User: The target is the protein adenylyltransferase MntA from Aphanizomenon flos-aquae.

Target sequence: MQDKIPTIAELRELSLRLLTKIPYLKMLVLFGSRATGNINANSDWDFAVLYDEEKYNLYIQNNPLAAFVIPGILGEIFKINSDKIDIVELNHCSKLIAHFVARDGKVLYEEPGDEFDKFQQRVLLSNTEIKKIEKTKLENIENFLQRWGV

Starting minibinder: MTAKQLQRLARLAMPDAEATEQAIQDTVDRLMAIALAGGIPEDEARRVVFRAVEEERDRLRARQ

The predicted pose of the binder on its target:
């Protein structure tokens, strides 16, 4: 159990150590309540990762469980409880999640070349587009639940 | 794996508006497979996953 919650600055400094264990990492972003400041001691740690697809695909050929160990790696390096860590892979996440990571996230690590700015330009949505996506998602969920009688 | 971990995973994995009912079903099926492999009993896993879907419905309704 960690006695002290690391600061954003401490997380950024510790993130430099991640590449030895996650060599395909292009970007690491803290999002959710700990990024926005709405924290209590029991809040989850929401991290978003962006991988270099080519390096990742080569890496997992010899390391097929690589994705499953990421929370443990972050917990060890950041000195936080890995059971409280949730990982979102930005390579394969929903548009709404990507938008909120881009809007609210605090970048902890990025490769040279403005990776977070490039990510933001790719994924940020207007309020109109967000409402349209949410309306369609709601319709789909309601139809799904109705089919299952819930 | 714990039920709480499954609940958090289910919330993050819910598909976008581009997702059909089939994509939602595929997501539920994948979450069930993960939960069962992680040692959660089937009845509990089903309750947790469907509850997460219902909570997302309720959240979206409130935003409309």
């Amino acid at each position: 159990m960690q006695d002290k919650i690391p600061t954003i600055a401490e997380l950024r400094e510790l993130s430099l150590r991640l590449l030895t264990k996650i060599p395909y990492l292009k970007m690491l972003v803290l999002f959710g309540s700990r990024a926005t400041g709405n924290i209590n001691a029991n809040s989850d740690w929401d991290f978003a990762v962006l991988y270099d697809e080519e390096k990742y695909n080569l890496y997992i050929q010899n390391n097929p469980l690589a994705a499953f160990v990421i929370p443990g790696i972050l917990g060890e390096i950041f000195k936080i409880n890995s059971d409280k860590i949730d990982i979102v892979e930005l390579n394969h996440c929903s548009k709404l999640i990507a938008h909120f990571v881009a809007r609210d996230g605090k970048v902890l690590y990025e490769e040279p070349g403005d990776e977070f700015d490039k990510f933001q330009q790719r994924v940020l949505l207007s309020n109109t587009e967000i409402k349209k996506i949410e309306k369609t998602k709601l319709e789909n969920i309601e139809n799904f639940l109705q089919r299952w009688g819930v | 794996m714990t039920a709480k971990q499954l609940q958090r995973l289910a919330r993050l994995a819910m598909p976008d508006a581009e997702a059909t009912e089939q994509a939602i079903q595929d997501t539920v099926d994948r979450l069930m497979a993960i939960a069962l492999a992680g040692g959660i009993p089937e009845d509990e896993a089903r309750r947790v996953v469907f509850r997460a879907v219902e909570e997302e419905r309720d959240r979206l309704r409130a935003r409309q």

Advisor: Every structure and binding outcome here is a computed prediction, not a measurement.

User: How does the binder mutant with Lys4 to Tyr, Ala17 to His and Ala19 to Leu compare with its parent, the starting design?

Advisor: Its predicted affinity closely matches that of the parent, which stays. His17 trades the target's Ile133 for Lys137 and Ile141, Leu19 reaches target Ile133, Thr136 and Lys137, and Tyr4 removes a positive charge near target Lys84. Losses at binder Arg8 and Leu12 may offset these gains.

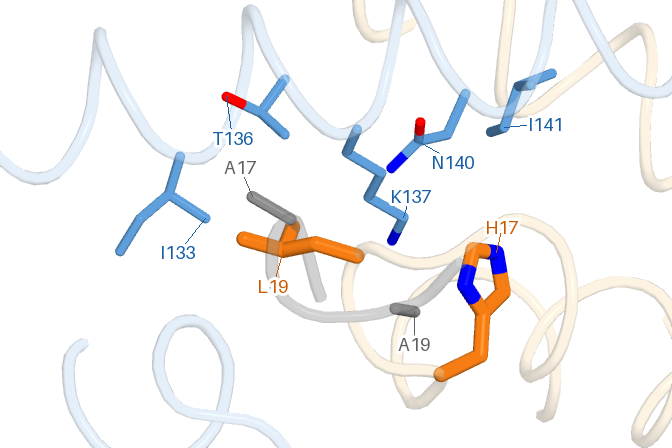
Ala19 to Leu and Ala17 to His near target Ile133, Lys137 and Ile141, with old side chains gray, new ones orange and target residues blue. Dashes in these pictures mark polar contacts in a single prediction; the text follows the consensus of the predictions, so the two can differ.

User: Do Met14 to Trp, Asp16 to Ile and Arg57 to Met make a weaker binder?

Advisor: Yes, slightly weaker in the prediction. Ile16 meets target Val88 but gives up the aspartate's hydrogen bonds to the backbone of target Lys95 and Leu96. Met57 keeps arginine's contacts without its charge beside target Glu142, and Trp14 bonds only through its backbone. The polar losses may be responsible.

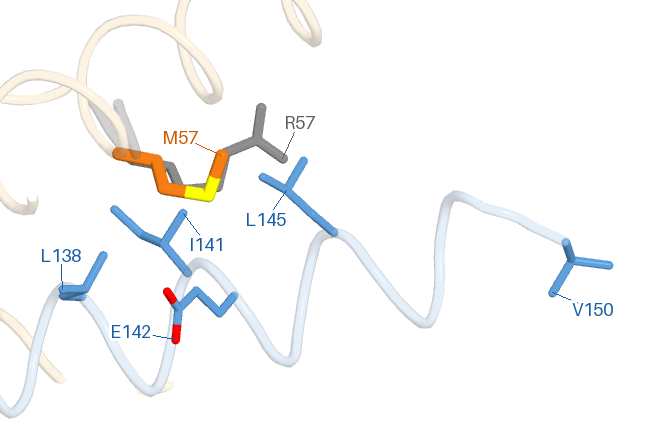
Arg57 to Met beside target Leu138, Ile141, Glu142 and Leu145.

User: What's the likely effect of Ala19 to Tyr, Val53 to Trp and Arg57 to Lys?

Advisor: A loss in predicted binding. Val53, in the binder's third helix, rests against target Phe144 and Leu145, whereas tryptophan hardly engages, perhaps being too bulky. Lys57 retains arginine's partners, and Tyr19 adds contact around target Thr136.

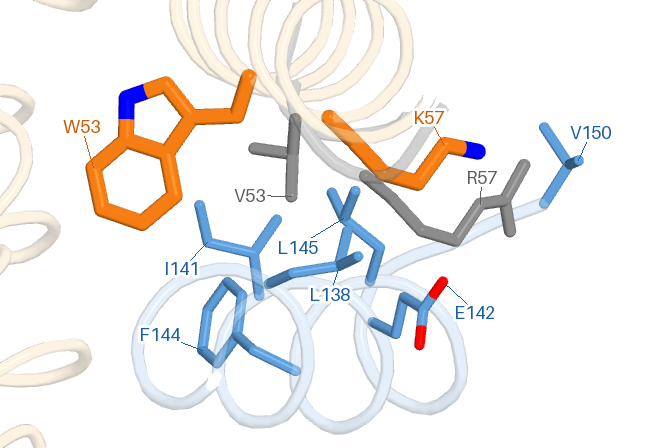
Arg57 to Lys and Val53 to Trp near target Ile141, Phe144 and Leu145.

User: How does the mutant with Arg8 to Asn, Ile24 to Val and Arg57 to Trp compare?

Advisor: It is predicted to fall short of the parent. Arg8's salt bridges to target Asp44 and Asp86 give way to a hydrogen bond with Asp86, although binder Lys4 and Arg11 form new bridges. The shorter Val24 loses target Ile141, and Trp57 removes a charge near target Glu142. Any of these could contribute.

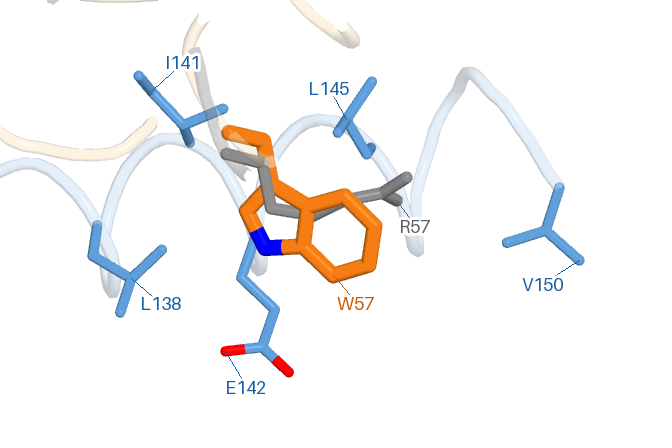
Arg57 to Trp beside target Leu138, Ile141, Glu142 and Leu145.

User: Do Pro15 to Asp, Ile24 to Trp and Glu54 to Trp weaken binding?

Advisor: Not weaker, just about equivalent as modelled, so the parent stays. Trp24 keeps the target's Asn140, Ile141 and Phe144 and adds Lys137, suggesting room for a large hydrophobic residue. Asp15 reaches target Ile97 and Trp54 target Val150, without net benefit.

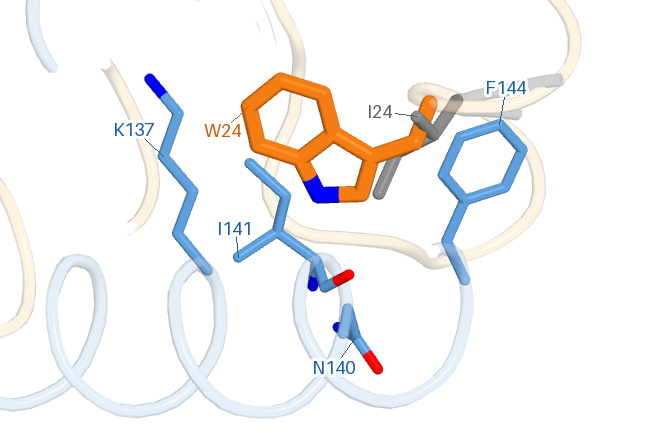
Ile24 to Trp among target Lys137, Asn140, Ile141 and Phe144.

User: What should I expect from Asp16 to Ser, Arg30 to Ala and Phe50 to Arg?

Advisor: A predicted gain in binding, making this mutant the parent. Phe50 lies against target Phe144, Trp148 and Val150. Arg50 instead lies along target Leu145 and Trp148 and hydrogen-bonds to their backbone, plausibly suiting the exposed carbonyls at a helix end. Ser16 only grazes the target and position 30 has no stable contact, but no replacement can be credited alone.

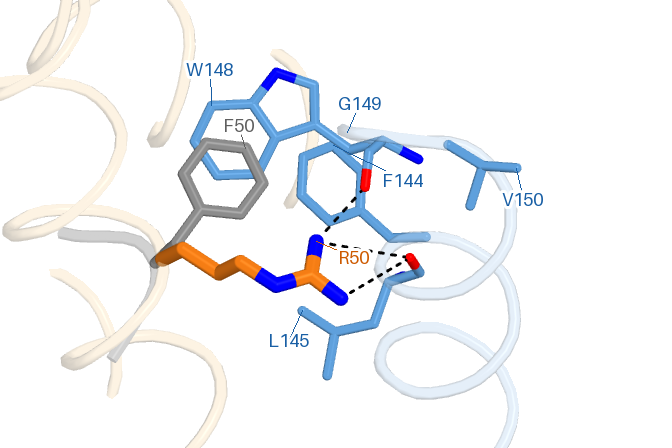
Phe50 to Arg near target Phe144, Leu145, Trp148 and Val150.

User: How does Gln25 to Trp compare with this new parent?

Advisor: The predictions match closely, so it is not kept. In the binder's second helix, glutamine only brushes target Phe144 and Arg147, while tryptophan settles against Phe144 and Trp148. The contacts don't explain why that brings no gain.

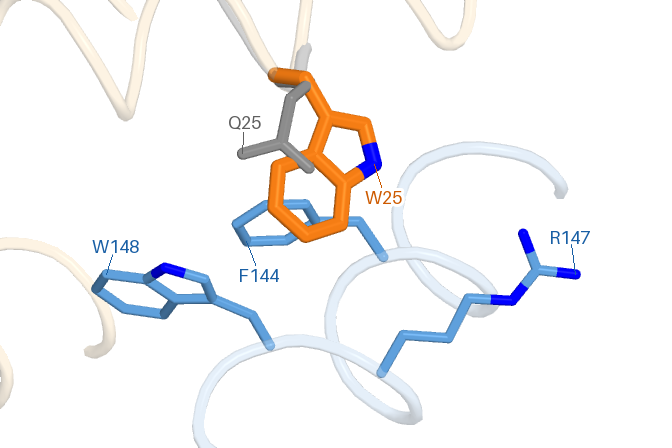
Gln25 to Trp beside target Phe144, Arg147 and Trp148.

User: Is the binder weaker with Leu12 to Asn, Ala19 to Ser and Met32 to Arg?

Advisor: No, it is predicted to be equivalent, and the parent stands. Asn12 swaps leucine's contact with target Asp86 for a hydrogen bond, Ser19 preserves the backbone bond to target Asn140, and Arg32 largely leaves target Trp148.

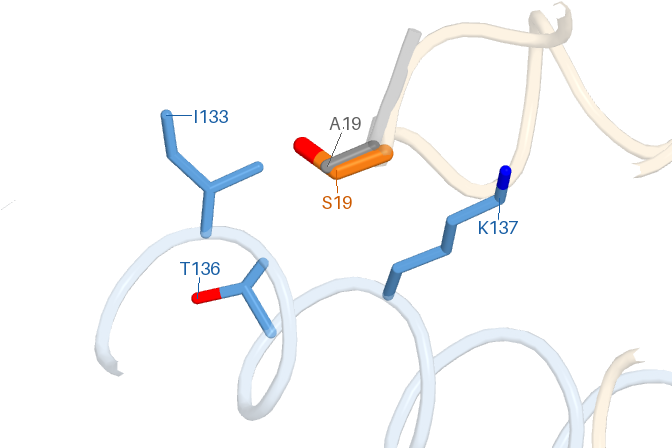
Ala19 to Ser near target Ile133, Thr136 and Lys137.

User: What's the likely effect of Pro15 to Arg, Thr20 to Ser and Met32 to Arg?

Advisor: A slight computed gain, and this mutant becomes the parent. Position 15 keeps its backbone bond to target Lys137, position 20 still skims target Asn140, and position 32 loses target Trp148. Binder Gln25 gains target Phe144, but the contacts offer no clear explanation.

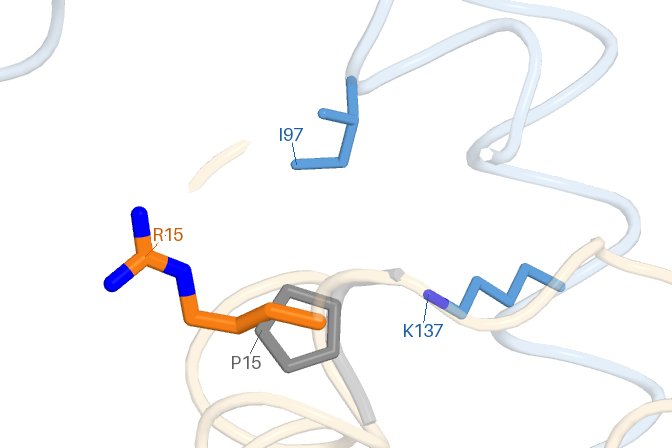
Pro15 to Arg near target Ile97 and Lys137.

User: How does the mutant with Val28 to Leu, Arg46 to Asp and Glu54 to Met compare?

Advisor: Its expected affinity is about level with the parent, which stays. Leu28 covers target Phe144 and Trp148 as valine does, Met54 keeps target Leu145, and Asp46 loses only a marginal touch on Trp148.

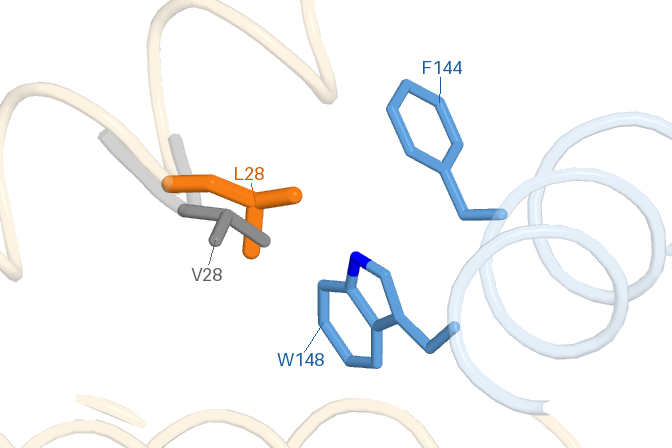
Val28 to Leu beside target Phe144 and Trp148.

User: Do Ala17 to Leu, Ala19 to Gly and Ile24 to Ser weaken the binder?

Advisor: Yes, it is predicted to be weaker. Small, polar Ser24 keeps target Phe144 but loses Asn140 and Ile141. In the binder's loop, Leu17 and Gly19 retain their backbone bonds, but glycine gives up target Thr136 and Lys137. Poorer coverage of this target helix is a plausible cause.

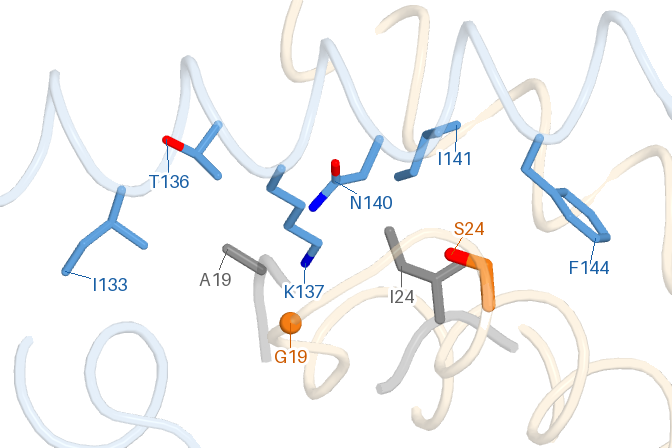
Ile24 to Ser and Ala19 to Gly along target Thr136, Lys137, Asn140, Ile141 and Phe144.

User: What is Ser16 to Asp likely to do?

Advisor: It gives a slight predicted gain and is carried forward. The restored aspartate keeps the backbone bond to target Ser94 and adds contact with Ile97. Binder Arg11 and Arg15 also form salt bridges to target Asp44 and Asp46, respectively, so the benefit may come partly from how the first helix sits.

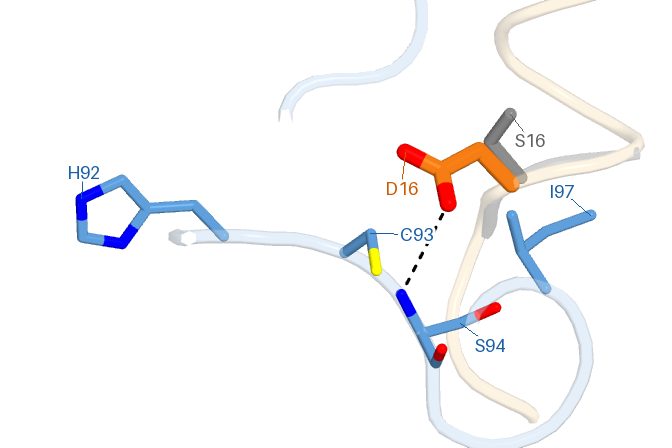
Ser16 to Asp near target His92, Cys93, Ser94 and Ile97.

User: How does the mutant with Leu12 to Trp, Glu21 to Tyr and Glu56 to Asp compare?

Advisor: Its modelled binding falls short of the parent's. Trp12 adds target Phe31 and Asp46, Tyr21 hydrogen-bonds to target Arg147, and Asp56 keeps the salt bridge to target Lys137. However, binder Arg11 and Arg15 lose their salt bridges, which may outweigh the aromatic contacts.

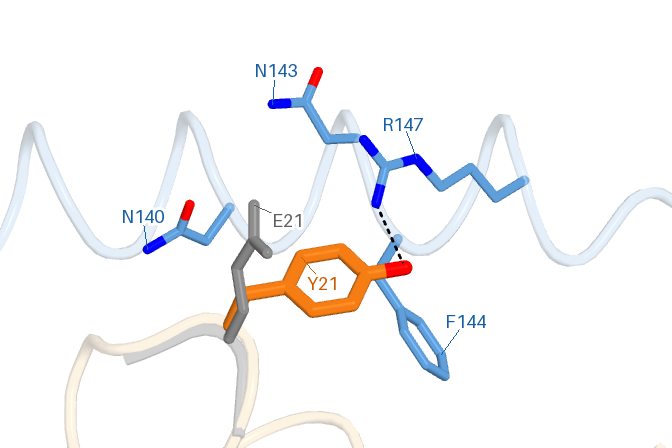
Glu21 to Tyr beside target Asn140, Asn143, Phe144 and Arg147.

User: Is binding weaker with Ile24 to Ser, Arg50 to Ile and Glu54 to Phe?

Advisor: Yes, far weaker by prediction. Ser24 again loses target Asn140 and Ile141. Ile50 and Phe54 meet target Leu145 and Val150, while binder positions 28, 46, 49 and 50 all lose target Trp148. Uncovering both patches may explain the large drop.

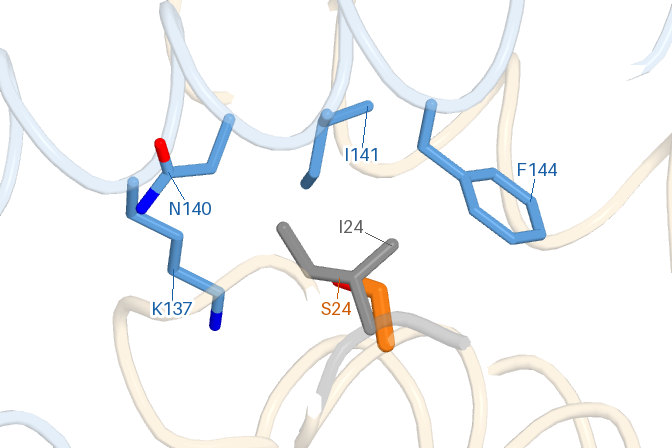
Ile24 to Ser among target Lys137, Asn140, Ile141 and Phe144.

User: What's the likely effect of Glu18 to Asp, Gln25 to Glu and Glu54 to Arg?

Advisor: No real change is predicted, so the parent remains. The replacements keep their respective target partners, Ser94, Phe144 and Leu145. Glu25 adds a salt bridge to target Arg147, with no evident net advantage.

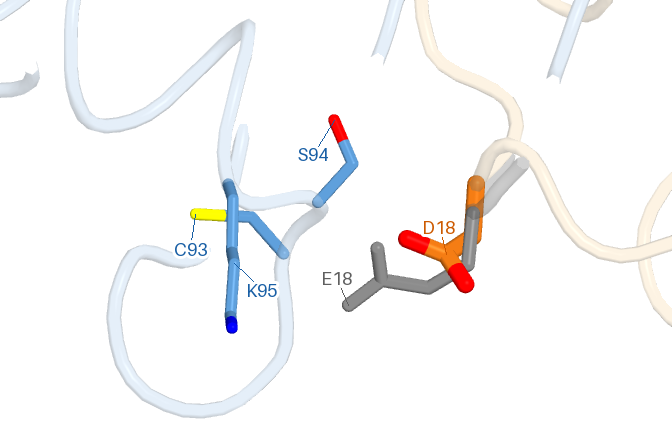
Glu18 to Asp near target Cys93, Ser94 and Lys95.

User: Do Arg11 to His, Ser20 to Tyr and Glu21 to Leu make a weaker binder?

Advisor: Yes, weaker as computed. His11 loses the salt bridge to target Asp44, a possible cause, since histidine is shorter and mostly neutral. Tyr20 still scarcely reaches the target, and Leu21 adds target Phe144.

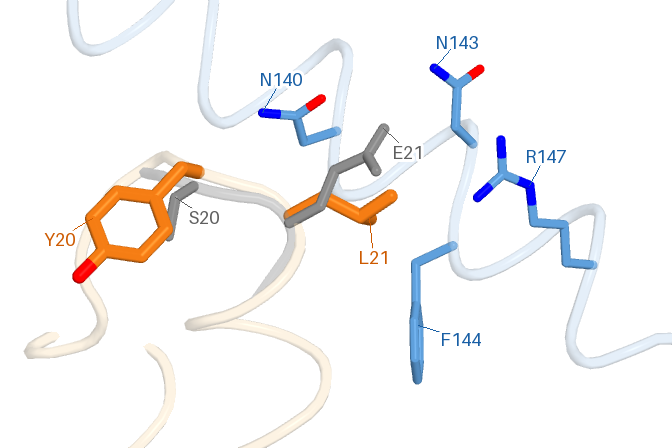
Glu21 to Leu and Ser20 to Tyr near target Asn140 and Phe144.

User: Which design is best overall?

Advisor: The parent made by restoring Asp16: MTAKQLQRLARLAMRDAEASEQAIQDTVDALRAIALAGGIPEDEARRVVRRAVEEERDRLRARQ

It carries Pro15 to Arg, Thr20 to Ser, Arg30 to Ala, Met32 to Arg and Phe50 to Arg. Its predicted binding is far better than the starting design's, with moderate confidence in the interface.

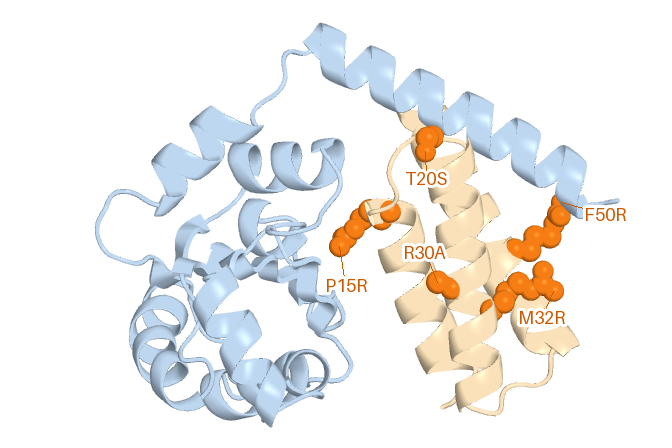
The final complex, with the target pale blue, the binder pale orange and side chains that differ from the start as orange spheres.

User: What does this target want from a binder?

Advisor: The predictions favor covering the target's Ile141, Phe144, Leu145 and Trp148 with hydrophobic binder residues: Ile24, Val28, Val49 and Val53. Long side chains flank them, with Arg50 along target Trp148, Arg57 and Arg61 near target Glu142, and Glu56 and Leu60 against target Lys137. They also favor binder arginines at 8, 11 and 15 facing target Asp44 and Asp46, aspartate at 16, and backbone bonds from the binder's loop to target Lys137 and Asn140.

Most replacements come in groups, so the cautions are tentative: avoid shrinking binder position 24, crowding 53, replacing Arg57, or losing the first helix's salt bridges. Extra aromatic contact alone does not reliably improve predicted binding.